Fitting a minibinder to a DUF2059 protein

A tryptophan, set in a helix with leucines and lysines nearby, is the most distinctive residue of this binding site. It belongs to our target, a DUF2059 domain-containing protein from Candidatus Tenderia electrophaga.

Target sequence: MKTKPLSLAVLLAAALAAQPAAQAADTTLAMEQMARIVLNLEEKPSEDARLTLDDIAEDSASTYNERILASSIKNLDKKIRPDDKATVLKVWTSPAASETEREMAKILLRFNEKPTAEARGALSQWVER

Starting minibinder, 93 residues: DERRRRRLDRLRRRFRDYLRRASSVSSSSERRRLAERFIRDNEDEFRALYDYVLRDDDFDFNDDDAFNLAVLLFLAKTNPERAVQYLAALAAQ

Every structure and every effect on binding here comes from a computer prediction, not a measurement.

Each step makes two swaps in the working design, meaning the best binder so far. Swapped residues always belong to the binder, and the residues they touch belong to the target.

Problem: What does Ala70Lys+Gln93Lys do? Ala70 in helix 3 grazes the target's Leu89, and the terminal Gln93 grazes Leu16 and Ala17.

Solution: Predicted binding is much weaker. Lys93 finds no steady partner, while Lys70 lands near the target's Lys85. The binder shifts and loses contacts with Lys85 and Leu89, perhaps through charge repulsion or crowding.

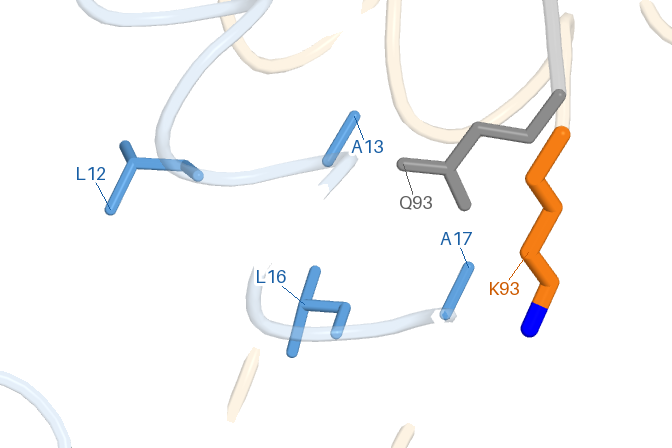
Gln93Lys near Leu16 and Ala17, with the old side chain gray, the new one orange and target residues blue. Dashes in these pictures mark polar contacts in a single prediction; some don't hold up in repeat predictions, and the text doesn't count them.

Problem: How does Phe74Tyr+Leu75Trp fare in helix 3? Phe74 rests against Ala86, Leu89 and Lys90, and Leu75 against Thr93.

Solution: It scores far below the working design. Tyr74 trades Ala86 for Thr93, and Trp75 stays on Thr93. Two enlarged neighbors may fit poorly together.

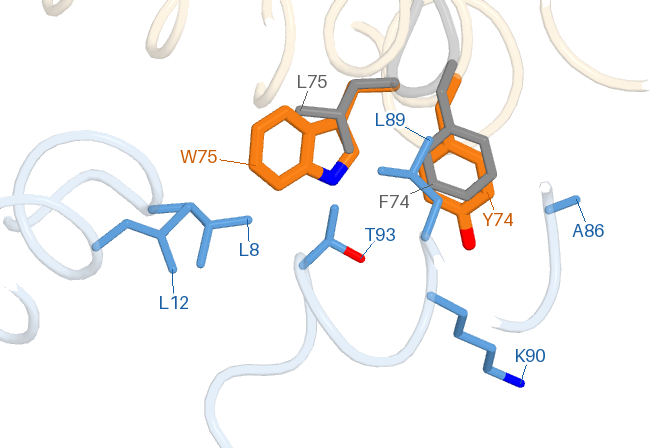
Phe74Tyr+Leu75Trp with the target's Ala86, Leu89, Lys90 and Thr93.

Problem: What about Asp56Trp+Val71Ile? Asp56, in the loop before helix 3, has a backbone hydrogen bond to Lys85, and Val71 in that helix touches Trp92, the site's tryptophan.

Solution: The modelled interaction gets weaker. Both contacts survive, so they do not explain the loss.

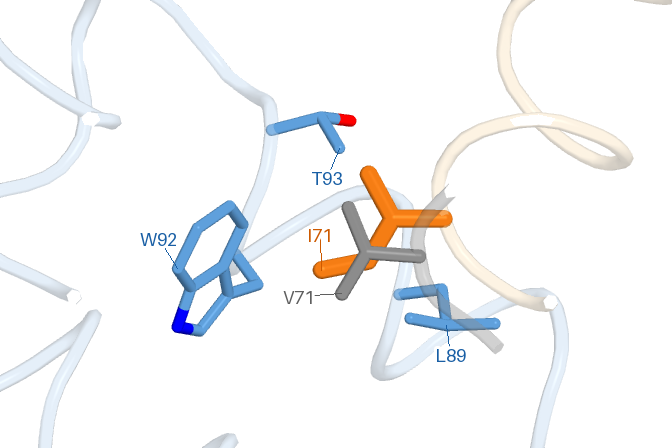
Val71Ile beside the target's Leu89, Trp92 and Thr93.

Problem: What follows from Phe67Trp+Leu75Gln? Phe67 in helix 3 nestles against Trp92, Lys106 and Leu109, while Leu75 meets Thr93.

Solution: Predicted binding is weaker. Both positions keep their partners and Trp67 adds Arg110, but the binder's Val71 comes off Trp92. The larger ring may prop the helix away.

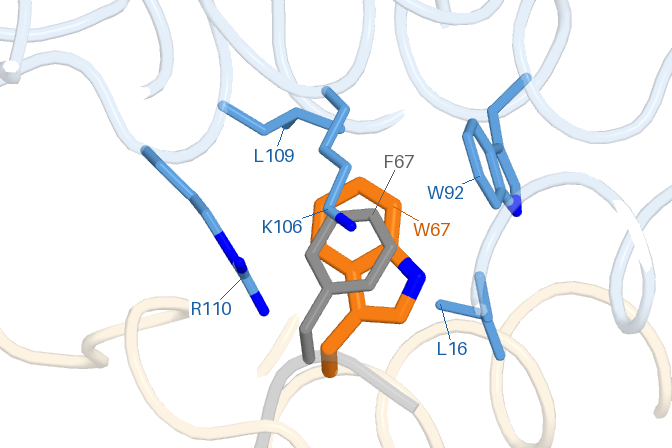
Phe67Trp among the target's Trp92, Lys106, Leu109 and Arg110.

Problem: Where does Phe67Leu+Arg82Ala lead? It replaces the same ring, along with a helix 4 arginine that leans on Leu8.

Solution: The modelled interaction gets much weaker. Leu67 holds Trp92 and reaches Arg110 but gives up Lys106 and Leu109, and Ala82 has no lasting contact. Leucine may fill the ring's space poorly, though either swap could be responsible.

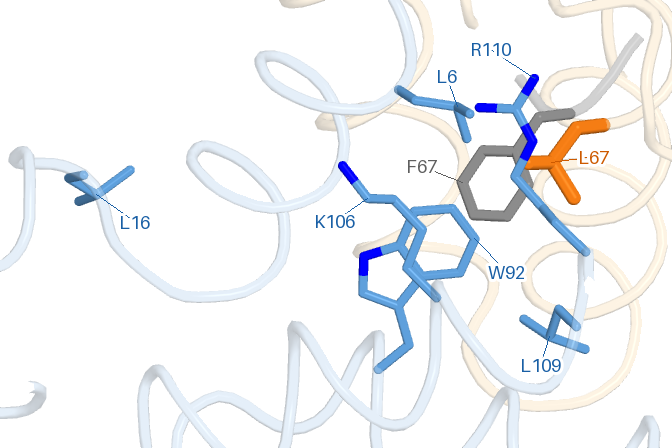
Phe67Leu with the target's Trp92, Lys106, Leu109 and Arg110.

Problem: What happens with Leu54Phe+Leu75Tyr? Leu54 in helix 2 touches Leu89, and Leu75 touches Thr93.

Solution: It scores about level with the working design and is not kept. Phe54 spreads over Lys85, Ala86 and Leu89, Tyr75 stays on Thr93, and new backbone hydrogen bonds reach Lys85. Extra contacts need not improve a prediction.

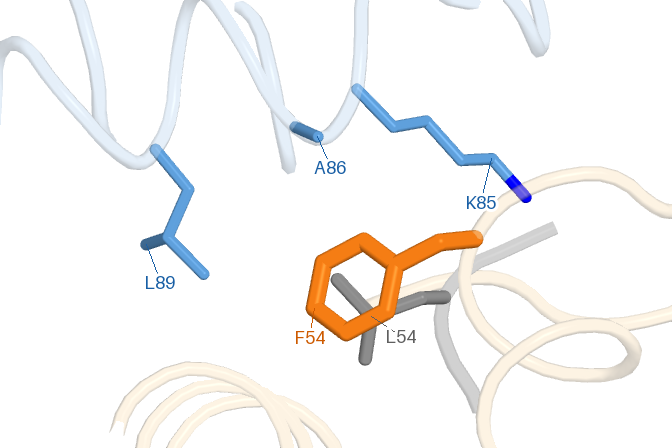
Leu54Phe beside the target's Lys85, Ala86 and Leu89.

Problem: How does helix 3 take Asp64Trp+Asn68Trp? Asp64 forms a salt bridge with Arg110, and Asn68 has no regular partner.

Solution: Predicted binding is much weaker. Trp68 reaches Leu8 and Trp92, but Trp64 holds nothing steadily and the binder moves. The new packing probably cannot make up for the lost charge pair.

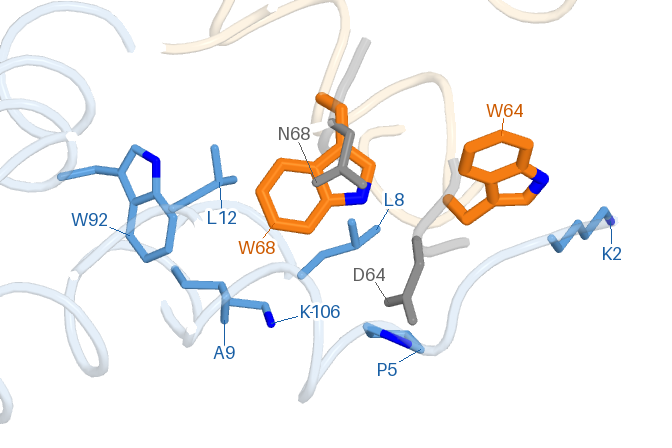
Asp64Trp+Asn68Trp with the target's Leu8, Trp92 and Lys106.

Problem: What comes of Phe67His+Val71Phe? Both of these helix 3 residues lie against Trp92.

Solution: The pair scores far below the working design. The binder cannot be placed reliably, so there are no contacts to interpret.

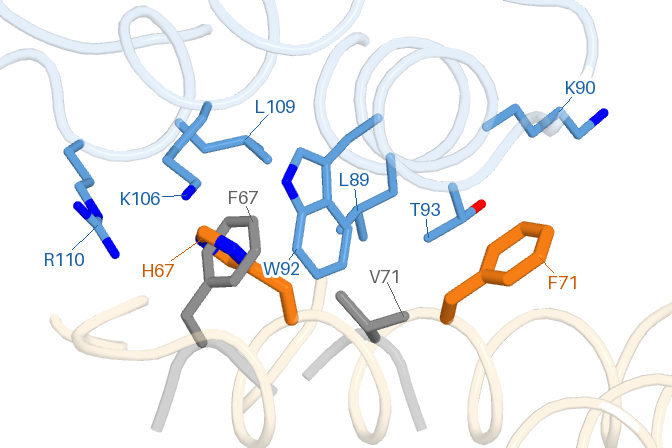
Phe67His+Val71Phe with the target's Leu89, Trp92 and Leu109.

Problem: What does Asp63Ser+Phe74Tyr do? Asp63 in the loop only brushes Arg110, while Phe74 covers Ala86, Leu89 and Lys90.

Solution: Predicted binding is about unchanged, and the starting binder remains the working design. Ser63 still just brushes Arg110, and Tyr74 keeps the ring's partners and adds Thr93. Tyrosine seems tolerated, which casts suspicion on Trp75 in the second step.

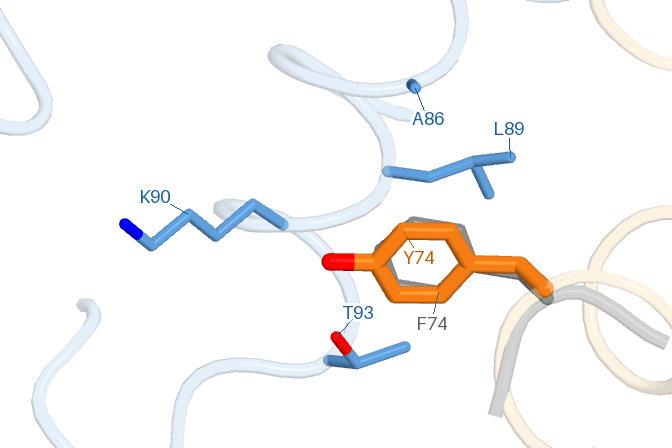
Phe74Tyr beside the target's Ala86, Leu89, Lys90 and Thr93.

Problem: How about Arg55Ile+Phe74Asp? Arg55 in helix 2 skims Pre82 and Lys85, and Phe74 lies on the patch around Leu89.

Solution: The modelled interaction gets much weaker. Ile55 skims only Pro82. Asp74 keeps Leu89 and forms a salt bridge with Lys90, but it loses Ala86 and the binder shifts. A charge pair seems a poor substitute for a ring here.

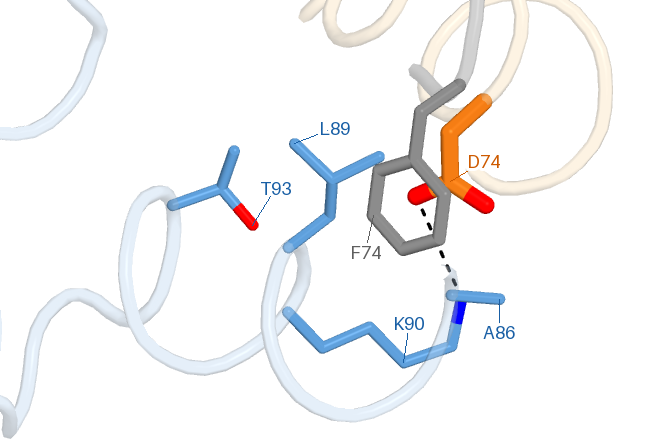
Phe74Asp with the target's Ala86, Leu89 and Lys90.

Problem: What is the effect of Leu75Phe+Gln85His? Leu75 sits on Thr93, and Gln85 in helix 4 on Ala9.

Solution: It scores below the working design. Phe75 keeps Thr93, but His85 has no stable contact and the binder's Phe61 leaves the target's Lys85. Either loss might matter.

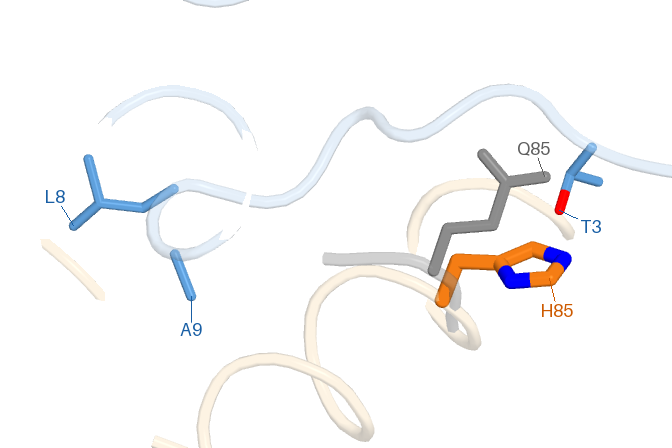
Gln85His near the target's Thr3, Leu8 and Ala9.

Problem: How does Phe67Met+Ala89Phe fare? Phe67 touches Trp92, Lys106 and Leu109, and Ala89 in helix 4 lightly meets Ala9 and Ala13.

Solution: Predicted binding is much weaker. Met67 touches Leu109 and Arg110 but loses Trp92 and Lys106, and Phe89 settles on nothing. A flexible chain probably cannot reproduce the flat ring's fit.

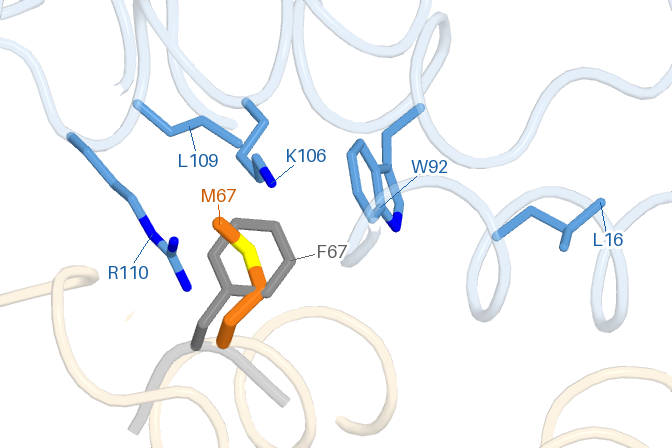
Phe67Met among the target's Trp92, Lys106, Leu109 and Arg110.

Problem: What happens with Phe61Tyr+Phe74His? Phe61 in the loop lies against Lys85 and Leu109, with a backbone hydrogen bond to Arg110. Phe74 covers Ala86, Leu89 and Lys90.

Solution: The modelled interaction gets stronger, and this becomes the working design. Tyr61 keeps the old contacts and adds a hydrogen bond to Lys85. His74 lets go of Lys90, and the binder's Leu54 leaves Leu89. The new hydroxyl is a plausible source of the gain, though the swaps are not tested separately.

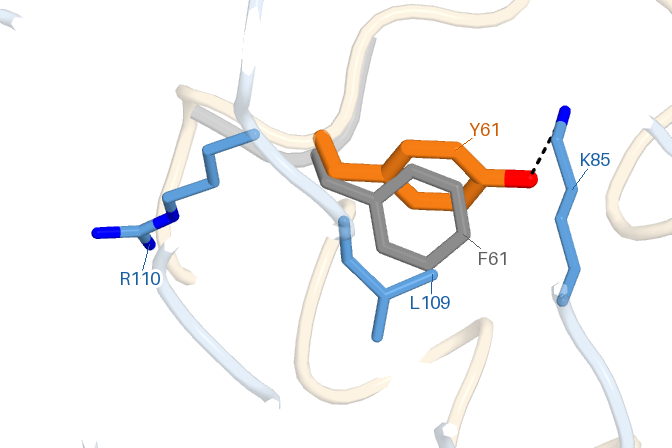
Phe61Tyr beside the target's Lys85, Leu109 and Arg110.

Problem: What follows from Asn62Leu+Phe67His? Asn62 in the loop meets Arg110 through packing and a backbone hydrogen bond, and Phe67 still sits against Trp92, Lys106 and Leu109.

Solution: It scores far below the new working design. Again a binder carrying His67 has no trustworthy placement, suggesting that a smaller, polar ring suits this spot poorly.

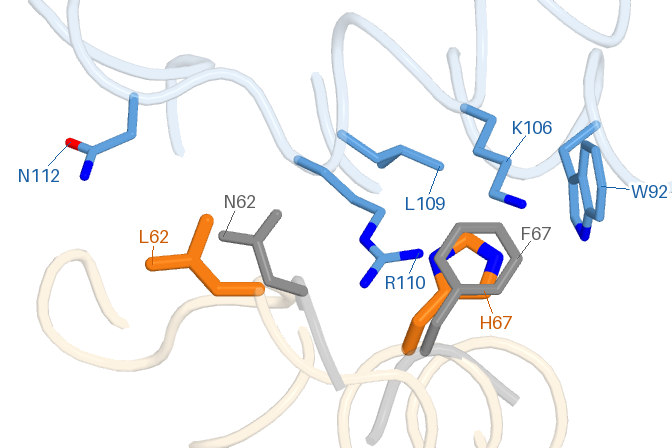
Asn62Leu+Phe67His with the target's Trp92, Leu109 and Arg110.

Problem: Where does Asp63Ser+His74Tyr lead? Asp63 hardly reaches Arg110, and His74 touches Ala86 and Leu89.

Solution: Predicted binding is stronger, and both swaps are carried forward. Ser63 makes a backbone hydrogen bond to Arg110, although the binder's Asn62 stops packing there. Tyr74 extends the ring's reach to Lys90 and Thr93. Either could help. Ser63 and Tyr74 bring no gain alongside Phe61 in the ninth step, so their value may depend on Tyr61.

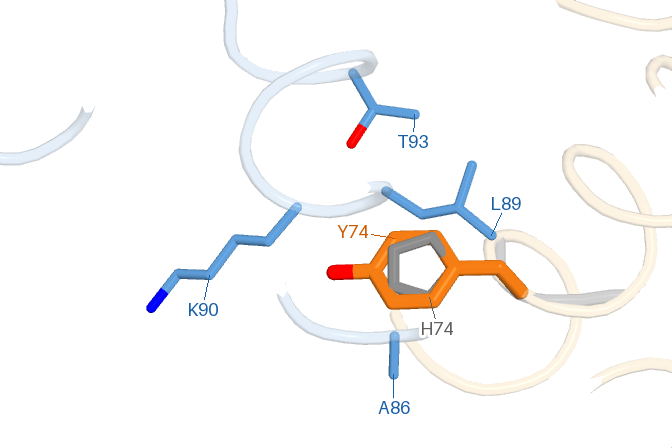
His74Tyr by the target's Ala86, Leu89, Lys90 and Thr93, with the old binder overlaid on the new pose.

Problem: What does Asp57Tyr+Ala70Ile do? Asp57 in the loop has a backbone hydrogen bond to Lys79, and Ala70 grazes Leu89.

Solution: The modelled interaction gets much weaker. Ile70 presses on Leu89, but Tyr57 only skims Lys85, and the loop loses backbone hydrogen bonds at positions 56, 57 and 63. Either swap may unseat it.

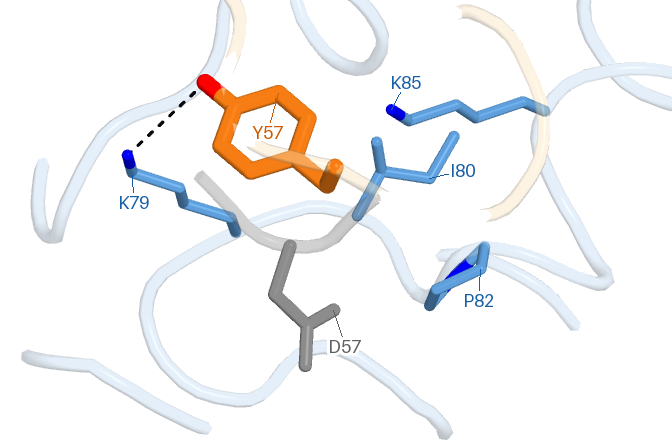
Asp57Tyr near the target's Lys79, Pro82 and Lys85.

Problem: How about Tyr74Arg+Leu75Phe? Tyr74 spans Ala86, Leu89, Lys90 and Thr93, and Leu75 shares Thr93.

Solution: This pair scores far below the working design. Phe75 stays on Thr93, and Arg74 hydrogen bonds to it but loses Ala86. Tyr61 loses its hydrogen bond to Lys85, and Phe67 leaves Leu109. A positive side chain may sit badly on this lysine-bearing helix.

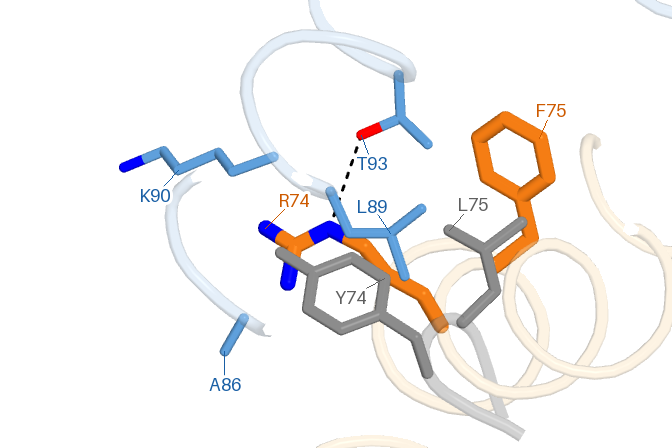
Tyr74Arg+Leu75Phe with the target's Ala86, Leu89, Lys90 and Thr93.

Problem: What comes of Tyr61Phe+Ala70Tyr? Tyr61 hydrogen bonds to Lys85 and lies against it and Leu109, while Ala70 scarcely meets Leu89.

Solution: Predicted binding is much weaker. Tyr70 covers Lys85, Leu89 and Leu109, and Phe61 retains only its backbone bond to Arg110. Since Phe61 does pack in the starting binder, Tyr70 probably displaces it.

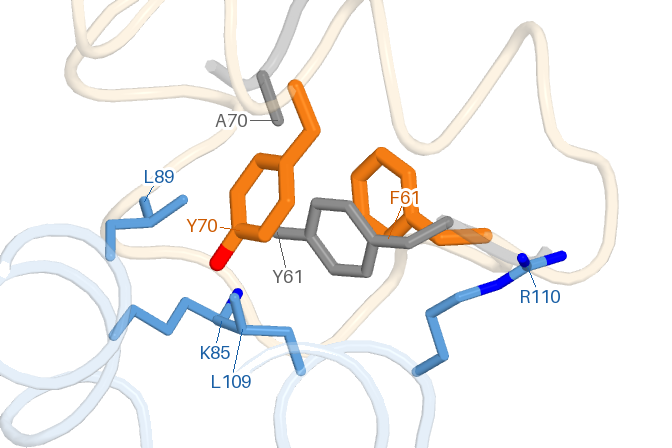
Tyr61Phe+Ala70Tyr among the target's Lys85, Leu89, Leu109 and Arg110.

Problem: What is the effect of Arg55Asp+Tyr61Asp? Arg55 now forms a salt bridge with Asp83, and Tyr61 engages Lys85, Leu109 and Arg110.

Solution: The modelled interaction gets much weaker. The salt bridge disappears, Asp61 has no steady partner, and the binder shifts. Negative charge apparently cannot replace these specific contacts, even on a positive surface.

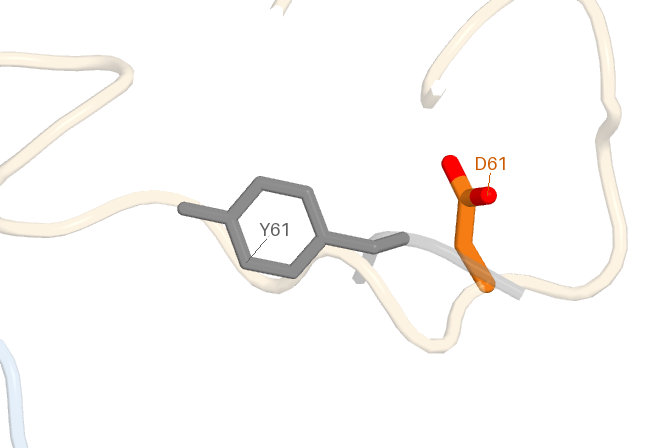
Tyr61Asp, with the old binder overlaid on the new pose and no target residue near enough to draw.

The best design carries Phe61Tyr+Asp63Ser+Phe74Tyr. Its predicted binding is much stronger than the starting binder's, and its interface is modelled with confidence.

Final sequence: DERRRRRLDRLRRRFRDYLRRASSVSSSSERRRLAERFIRDNEDEFRALYDYVLRDDDFDYNSDDAFNLAVLLYLAKTNPERAVQYLAALAAQ

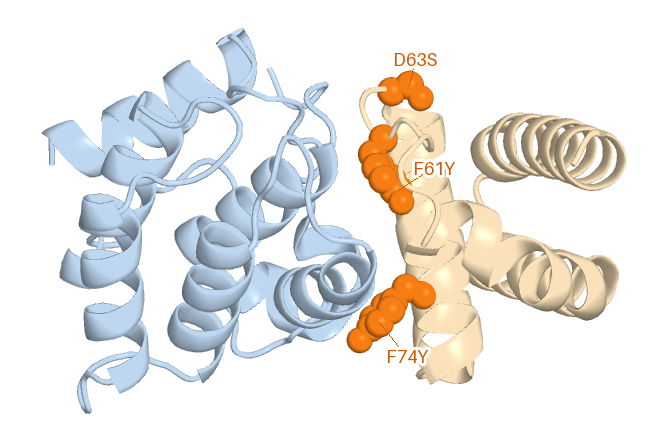
The final complex, with the target pale blue, the binder pale orange and the changed side chains as orange spheres.

So what does this target want? Swaps come in pairs, so lessons about single positions are inferences. On the binder's helix 3, the predictions favor phenylalanine at 67 against Trp92, Lys106 and Leu109, valine at 71 on Trp92, and an uncharged ring at 74 over Ala86 and Leu89, with tyrosine also reaching Lys90 and Thr93. Leucine suffices at 75.

Around that core, they favor polar anchors: Tyr61 to pack and hydrogen bond at the target's Lys85, Arg55 opposite Asp83, Asp64 opposite Arg110, and a loop, including Ser63, that makes backbone hydrogen bonds with Lys79, Lys85 and Arg110. They disfavor replacing Phe67, enlarging Ala70, putting a charge at 74, and giving up the ring at 61 or either salt bridge.